# Mutations in a minibinder against Pachyviridae DnaA

The target is the DnaA protein from Pachyviridae.

Target sequence: MERFREKTTVSPDFILKLVCEYNEITPEVLFSNTRKRDLMYTRQKFFYLCYRFTNFHLKRIGHISLIYGRNTPYNHATVFHGYKKISDHCEIYKDLKEEIDFYIKEIKYKTTEISKVVVQDFNLLDNLKRYNNTDSYINEVVVQDFNLLDNLKVA

Starting minibinder: MSEFFSSEEGARFFERNFGSMAEPIRAAFERIRRELRNGSPEEREAALERFREILDLFPPGEEVPPEEALPVLEQALAFVDRILEAQRRQ

Backbone model:
Amino acid sequence: MERFREKTTVSPDFILKLVCEYNEITPEVLFSNTRKRDLMYTRQKFFYLCYRFTNFHLKRIGHISLIYGRNTPYNHATVFHGYKKISDHCEIYKDLKEEIDFYIKEIKYKTTEISKVVVQDFNLLDNLKRYNNTDSYINEVVVQDFNLLDNLKVA
Amino acid sequence: MSEFFSSEEGARFFERNFGSMAEPIRAAFERIRRELRNGSPEEREAALERFREILDLFPPGEEVPPEEALPVLEQALAFVDRILEAQRRQ
């Protein structure tokens, strides 16, 4: 169920890039079968951020790993366990909290950047529409529903 | 399934959610194609299941009968190739 996550427009590919770049690893390493504690913990941070900040269900988050060489996906219970572990540990461990807060800052900055691009594309679309005699319907849609625009990827 | 891979709505969904993953997705589909063509019966069944699980990333979610797997996979590869070509022209 998705009702407890924050509503945002970032996608899992942005989060994957962010987590992997911060930790100087590749997605293939992140999703490898190695049992190194650092990698497992980092993967759980990815699950946490995806569940909290995207509209992907737990099962779908786990299936992302198939893109990067796994033969079977992480199941929804594994993804939820990772989410819960990071959520709980942020209340206890300052260094984790600081790292997660950095990711949240970058995600929120990305969400603001998406809003700026929508406004810029809207101004461009408005100029094109005035040239082609298009009405102002798009103005109301763009301003009213950021999640709708994220799902539609307004040009 | 072919509707997602042939529609502008599918392309927009893909770009927003998987845009930077297009090359890894292509590679994953290529691997599945090789396994479906050249694998043992067990390997082909596993590849089919993995294909279905990757397809679950893309709404509306699909059942793909075994006899349709290669045609749908070829559509998926063509779709990802169009995405990659469009990205390179920007």

All structures and effects on binding described here were computed, not measured.

## Step 1: F18→E

Replacing F18 in the binder's first helix with glutamate was predicted to be strongly deleterious. The ring had rested against target F56, and without it no reliable complex emerged. A charged carboxylate is probably a poor substitute in an aromatic contact. The starting design remained the baseline.

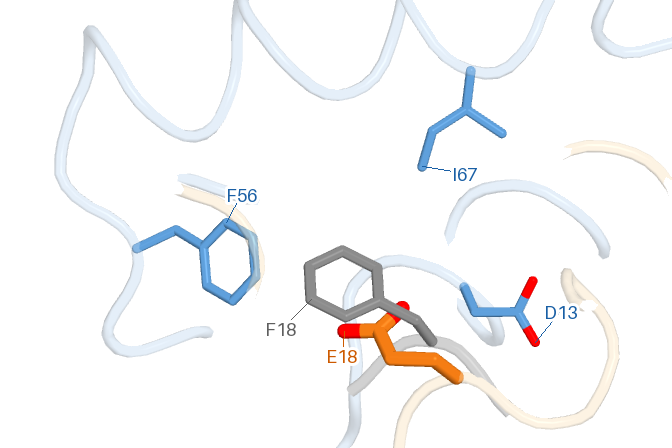
F18→E near target D13, F56 and I67, with the old side chain gray, the new one orange and target residues blue. Dashes in these pictures mark polar contacts in a single prediction; the text goes by what most predictions agree on, which may be fewer bonds.

## Step 2: R31→L and D56→S

Computed binding fell sharply with R31→L and D56→S, and both were discarded. In helix 2, leucine could not reproduce arginine's hydrogen bond to target N71. In helix 3, serine exchanged a salt bridge with target K59 for a hydrogen bond to H63. Binder R50 also lost its contacts, and neither mutation can be blamed alone.

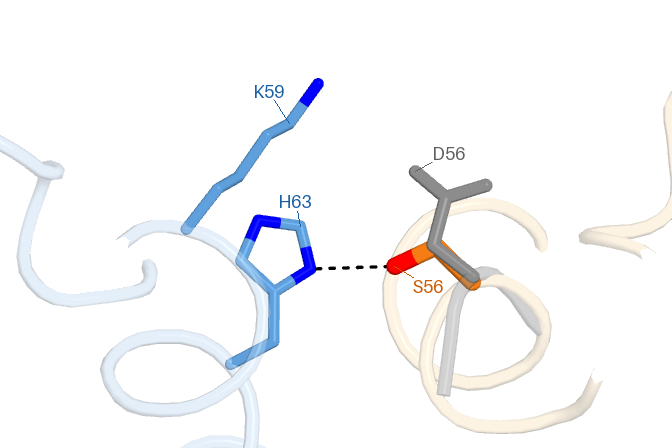
D56→S beside target K59 and H63.

## Step 3: R50→K

The calculation disfavored R50→K in helix 3, so arginine stayed. It had touched target L66 and N71, whereas lysine engaged only N71, adding a hydrogen bond. The binder shifted, and its R31 lost that same partner. Positive charge alone apparently did not replace arginine's reach and shape.

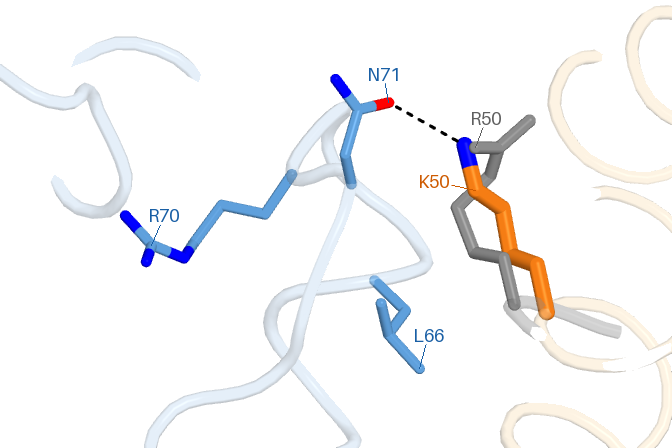
R50→K with target L66, R70 and N71.

## Step 4: R16→A and S20→G

Together, R16→A and S20→G were predicted to be neutral, and the baseline stood. Alanine gave up a salt bridge to target D150 and a backbone hydrogen bond to S11. Glycine lost serine's side-chain bond to target D13 but kept the backbone one. Both side chains seemed dispensable, unless the effects cancelled.

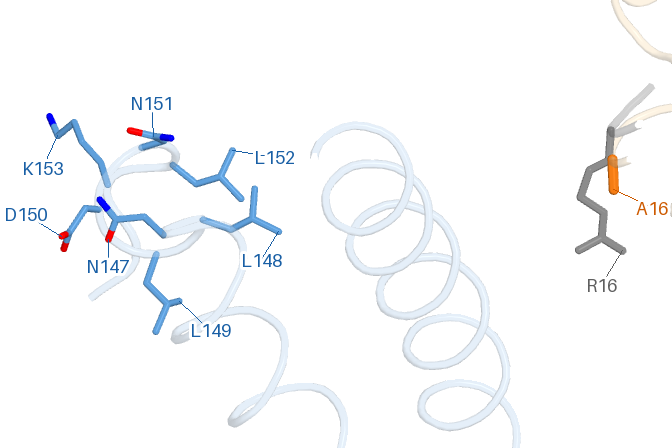
R16→A beside the target segment from N147 to K153, including D150.

## Step 5: R31→Y and L57→D

The pairing of R31→Y with L57→D was predicted to be very harmful and was dropped. No dependable pose was found. Binder R31 had bonded to target N71, while L57, in helix 3, had nestled among target R60, H63, I64 and I67. Placing a charge against those isoleucines was plausibly costly, though tyrosine may have contributed.

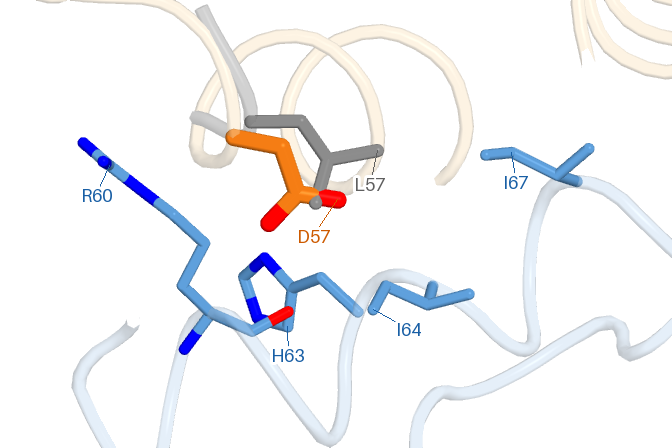
L57→D laid onto the earlier pose, among target R60, H63, I64 and I67.

## Step 6: E30→A and E53→D

Computed binding went up with E30→A and E53→D, which entered the baseline. Binder position 30 had no stable contact in either form. In helix 3, the shorter D53 kept the backbone hydrogen bond to target H63 and touched L66 instead of P73. Binder D56 traded its K59 salt bridge for a backbone bond to target R60. A closer fit around H63 may have helped, but neither mutation was tested alone.

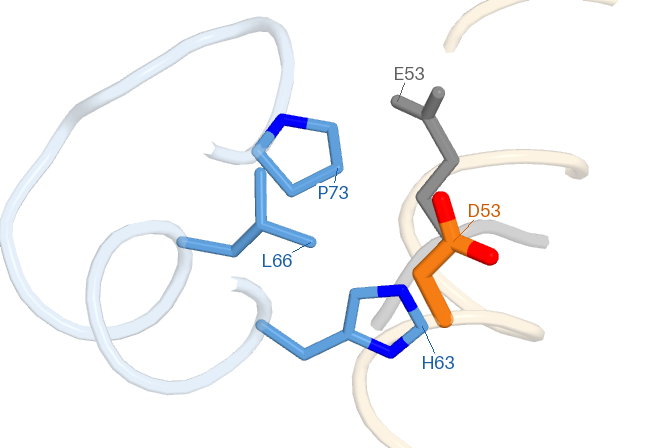
E53→D with target H63, L66 and P73.

## Step 7: D53→T

With D53→T, the design was predicted to bind far more weakly, and aspartate was retained. Threonine still touched target H63 and L66, but the pose moved and the backbone hydrogen bond vanished. Both acidic residues had supported that bond, so losing the charge or adding a branch near the backbone may have upset the geometry.

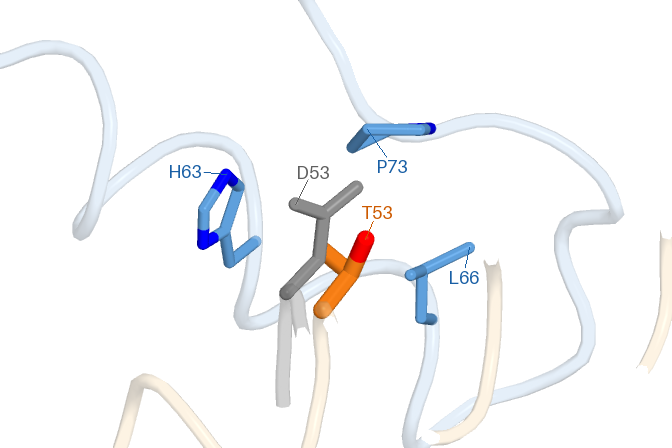
D53→T with target H63, L66 and P73.

## Step 8: E15→Q

E15→Q in helix 1 was predicted to be harmless but was not adopted. Glutamate had lacked a regular partner, while glutamine met target L148 in a shifted pose. Binder E3, F4 and E9 also reached the target's N-terminus, without computed benefit.

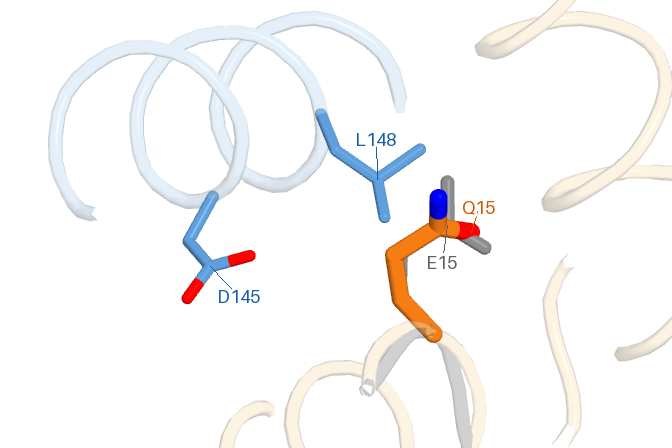
E15→Q near target D145 and L148, with the old binder laid onto the new pose.

## Step 9: F18→I

The calculation strongly disfavored F18→I, leaving the baseline intact. Isoleucine lost target F56 and only grazed D13, while binder M21 parted from target Y68. Hydrophobicity alone seemed insufficient here, and the flat ring probably mattered.

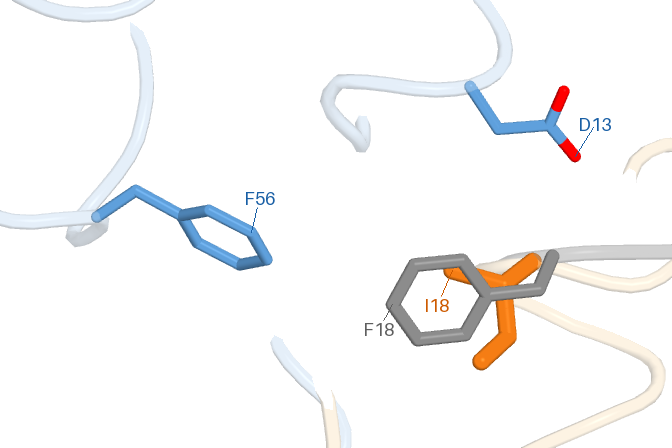
F18→I near target D13 and F56.

## Step 10: E9→S

Computed binding held about level after E9→S, which was not kept. Although the pose shifted, neither side chain at this helix 1 position contacted the target consistently.

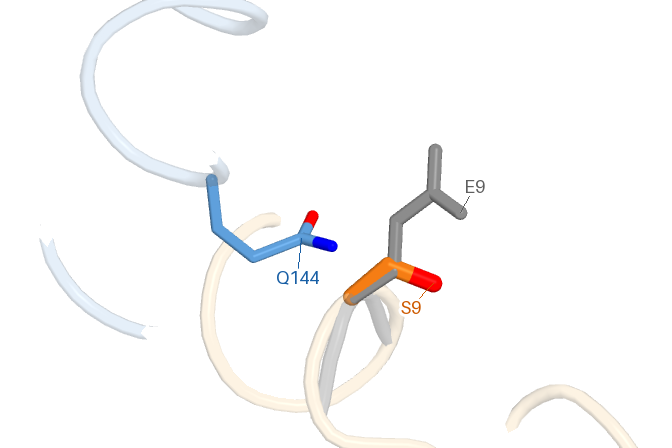
E9→S near target Q144, with the old binder laid onto the new pose.

## Step 11: R31→H and D56→N

R31→H with D56→N was predicted to be highly deleterious and was set aside. Histidine lost the bond to target N71, and asparagine merely brushed K59, R60 and H63. The binder moved and its R50 disengaged. As in step 2, the long arginine and the acid facing a basic patch were removed together, so their shares remained unresolved.

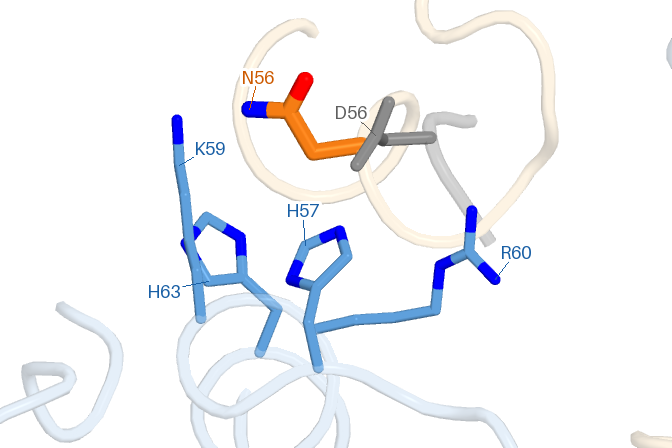
D56→N among target H57, K59, R60 and H63.

## Step 12: S20→G and I54→L

S20→G and I54→L were jointly predicted to be beneficial and were carried forward. In the loop, G20 retained the backbone bond to target D13. In helix 3, L54 lay against target L66, as isoleucine had. Binder F18 gained target I67, N17 returned to target F56, and D56 recovered its K59 salt bridge in place of the R60 bond. Since S20→G had been part of a neutral pair, leucine's shape and helix preference were plausible but unproven causes.

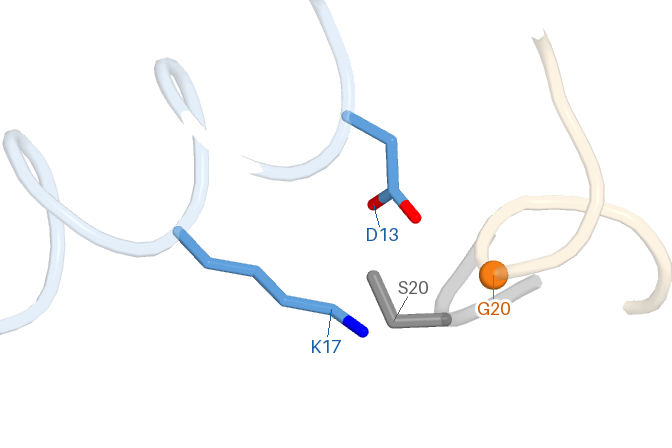
S20→G beside target D13 and K17.

## Step 13: I25→H and L54→Y

Combining I25→H with L54→Y was predicted to be severely harmful, and neither was kept. The model could not place the binder with confidence. I25, in helix 2, and L54 had covered target I67 and L66, respectively. Larger, more polar rings probably suited this aliphatic patch poorly, though either could have been responsible.

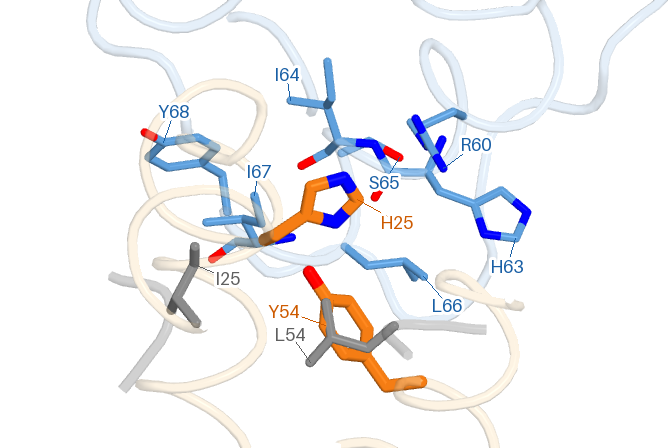
L54→Y and I25→H laid onto the earlier pose, near target H63, L66, I67 and Y68.

## Step 14: F13→R

The calculation favored F13→R in helix 1, and it joined the baseline. Phenylalanine had only skimmed target R60, and arginine found no lasting partner. Binder L57 gained packing and a backbone hydrogen bond with target R60, while F18 lost target I67. The benefit was perhaps indirect, since arginine's own contacts did not explain it.

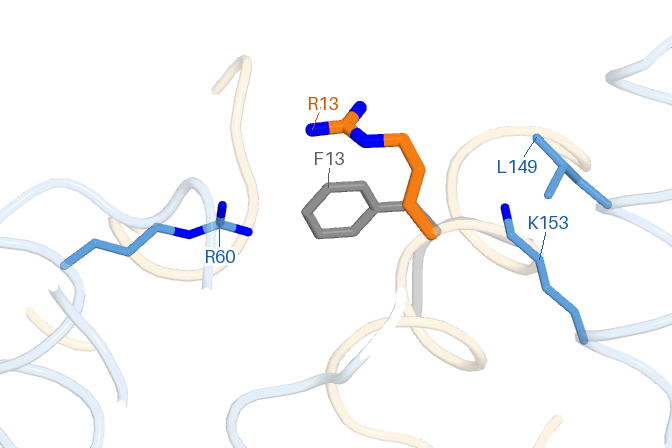
F13→R near target R60, L149 and K153.

## Step 15: P59→Q

P59→Q, in the loop after helix 3, lowered computed binding and was rejected. Proline had leaned against target R60, whereas glutamine made no persistent contact. The rigid ring may have both supplied a surface and steadied the loop.

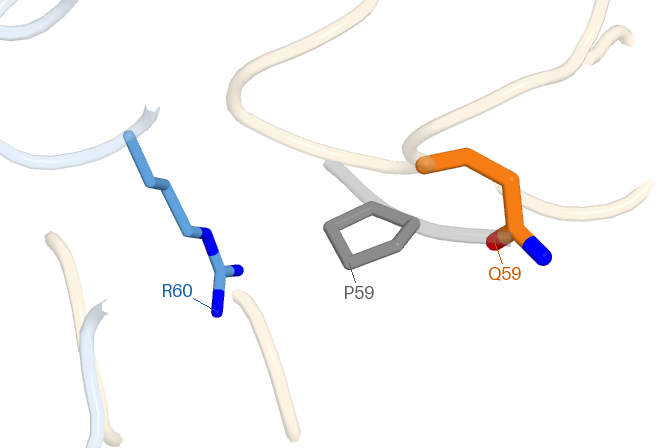
P59→Q beside target R60.

## Step 16: A28→S and L54→G

Computed binding dropped steeply with A28→S and L54→G, so the baseline was unchanged. In helix 2, serine turned alanine's faint contact into a hydrogen bond with the backbone of target L66. Glycine, however, nearly abandoned L66, and binder L57 lost its packing against target R60. Lost hydrophobic cover and a looser helix were likely causes, although serine's effect was not separated.

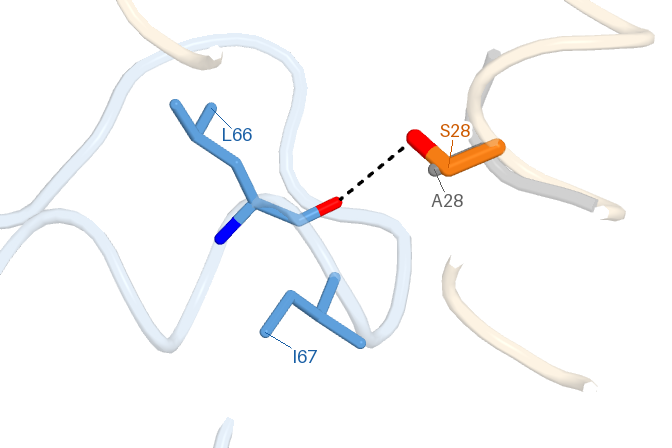
A28→S with target L66 and I67.

## Step 17: F18→Y

F18→Y was predicted to be neutral, and phenylalanine stayed. Tyrosine preserved the contact with target F56 and added a hydrogen bond to R60, without evident gain. Its tolerance, unlike that of glutamate or isoleucine, pointed to the aromatic ring as the useful feature.

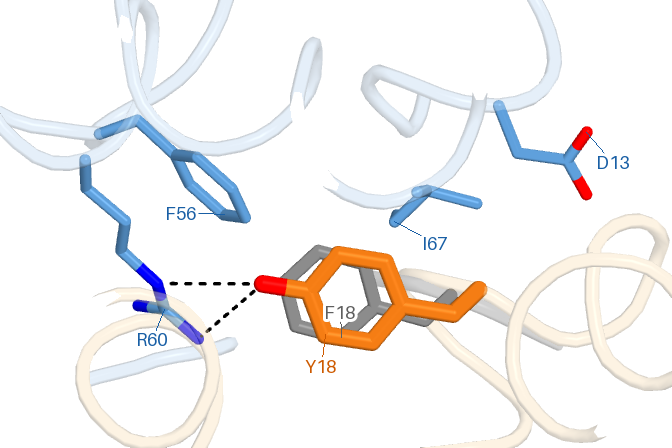
F18→Y with target D13, F56, R60 and I67.

## The resulting design

The best design was the step 14 baseline, carrying F13→R, S20→G, E30→A, E53→D and I54→L. It had a confidently modelled interface and was predicted to bind far more tightly than the starting design.

Final sequence: MSEFFSSEEGARRFERNFGGMAEPIRAAFARIRRELRNGSPEEREAALERFRDLLDLFPPGEEVPPEEALPVLEQALAFVDRILEAQRRQ

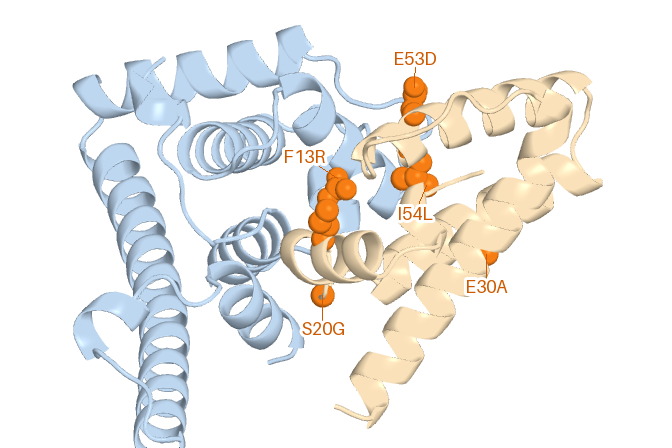
The final complex, with the target pale blue, the binder pale orange and side chains that differ from the start as orange spheres.

## What this target wants from a binder

The predictions favored an aromatic ring at binder position 18 against target F56, and aliphatic side chains at 25, 54 and 57 over target I64, L66 and I67. Binder M21 and P24 extended this cover to target Y68. Around it, the preferred arrangement placed binder R31 and R50 at target N71, D53 at H63, D56 near K59 and P59 against R60, with the backbone of position 20 bonded to target D13. The evidence for positions 25, 31, 54, 56 and 57 came only from paired mutations, and positions 21 and 24 were never varied.

The calculations argued against losing the ring at 18, against K50, T53 or Q59, and against pairs that put charge, polar rings or glycine on the aliphatic patch. Extra hydrogen bonds and peripheral contacts did not by themselves improve predicted binding.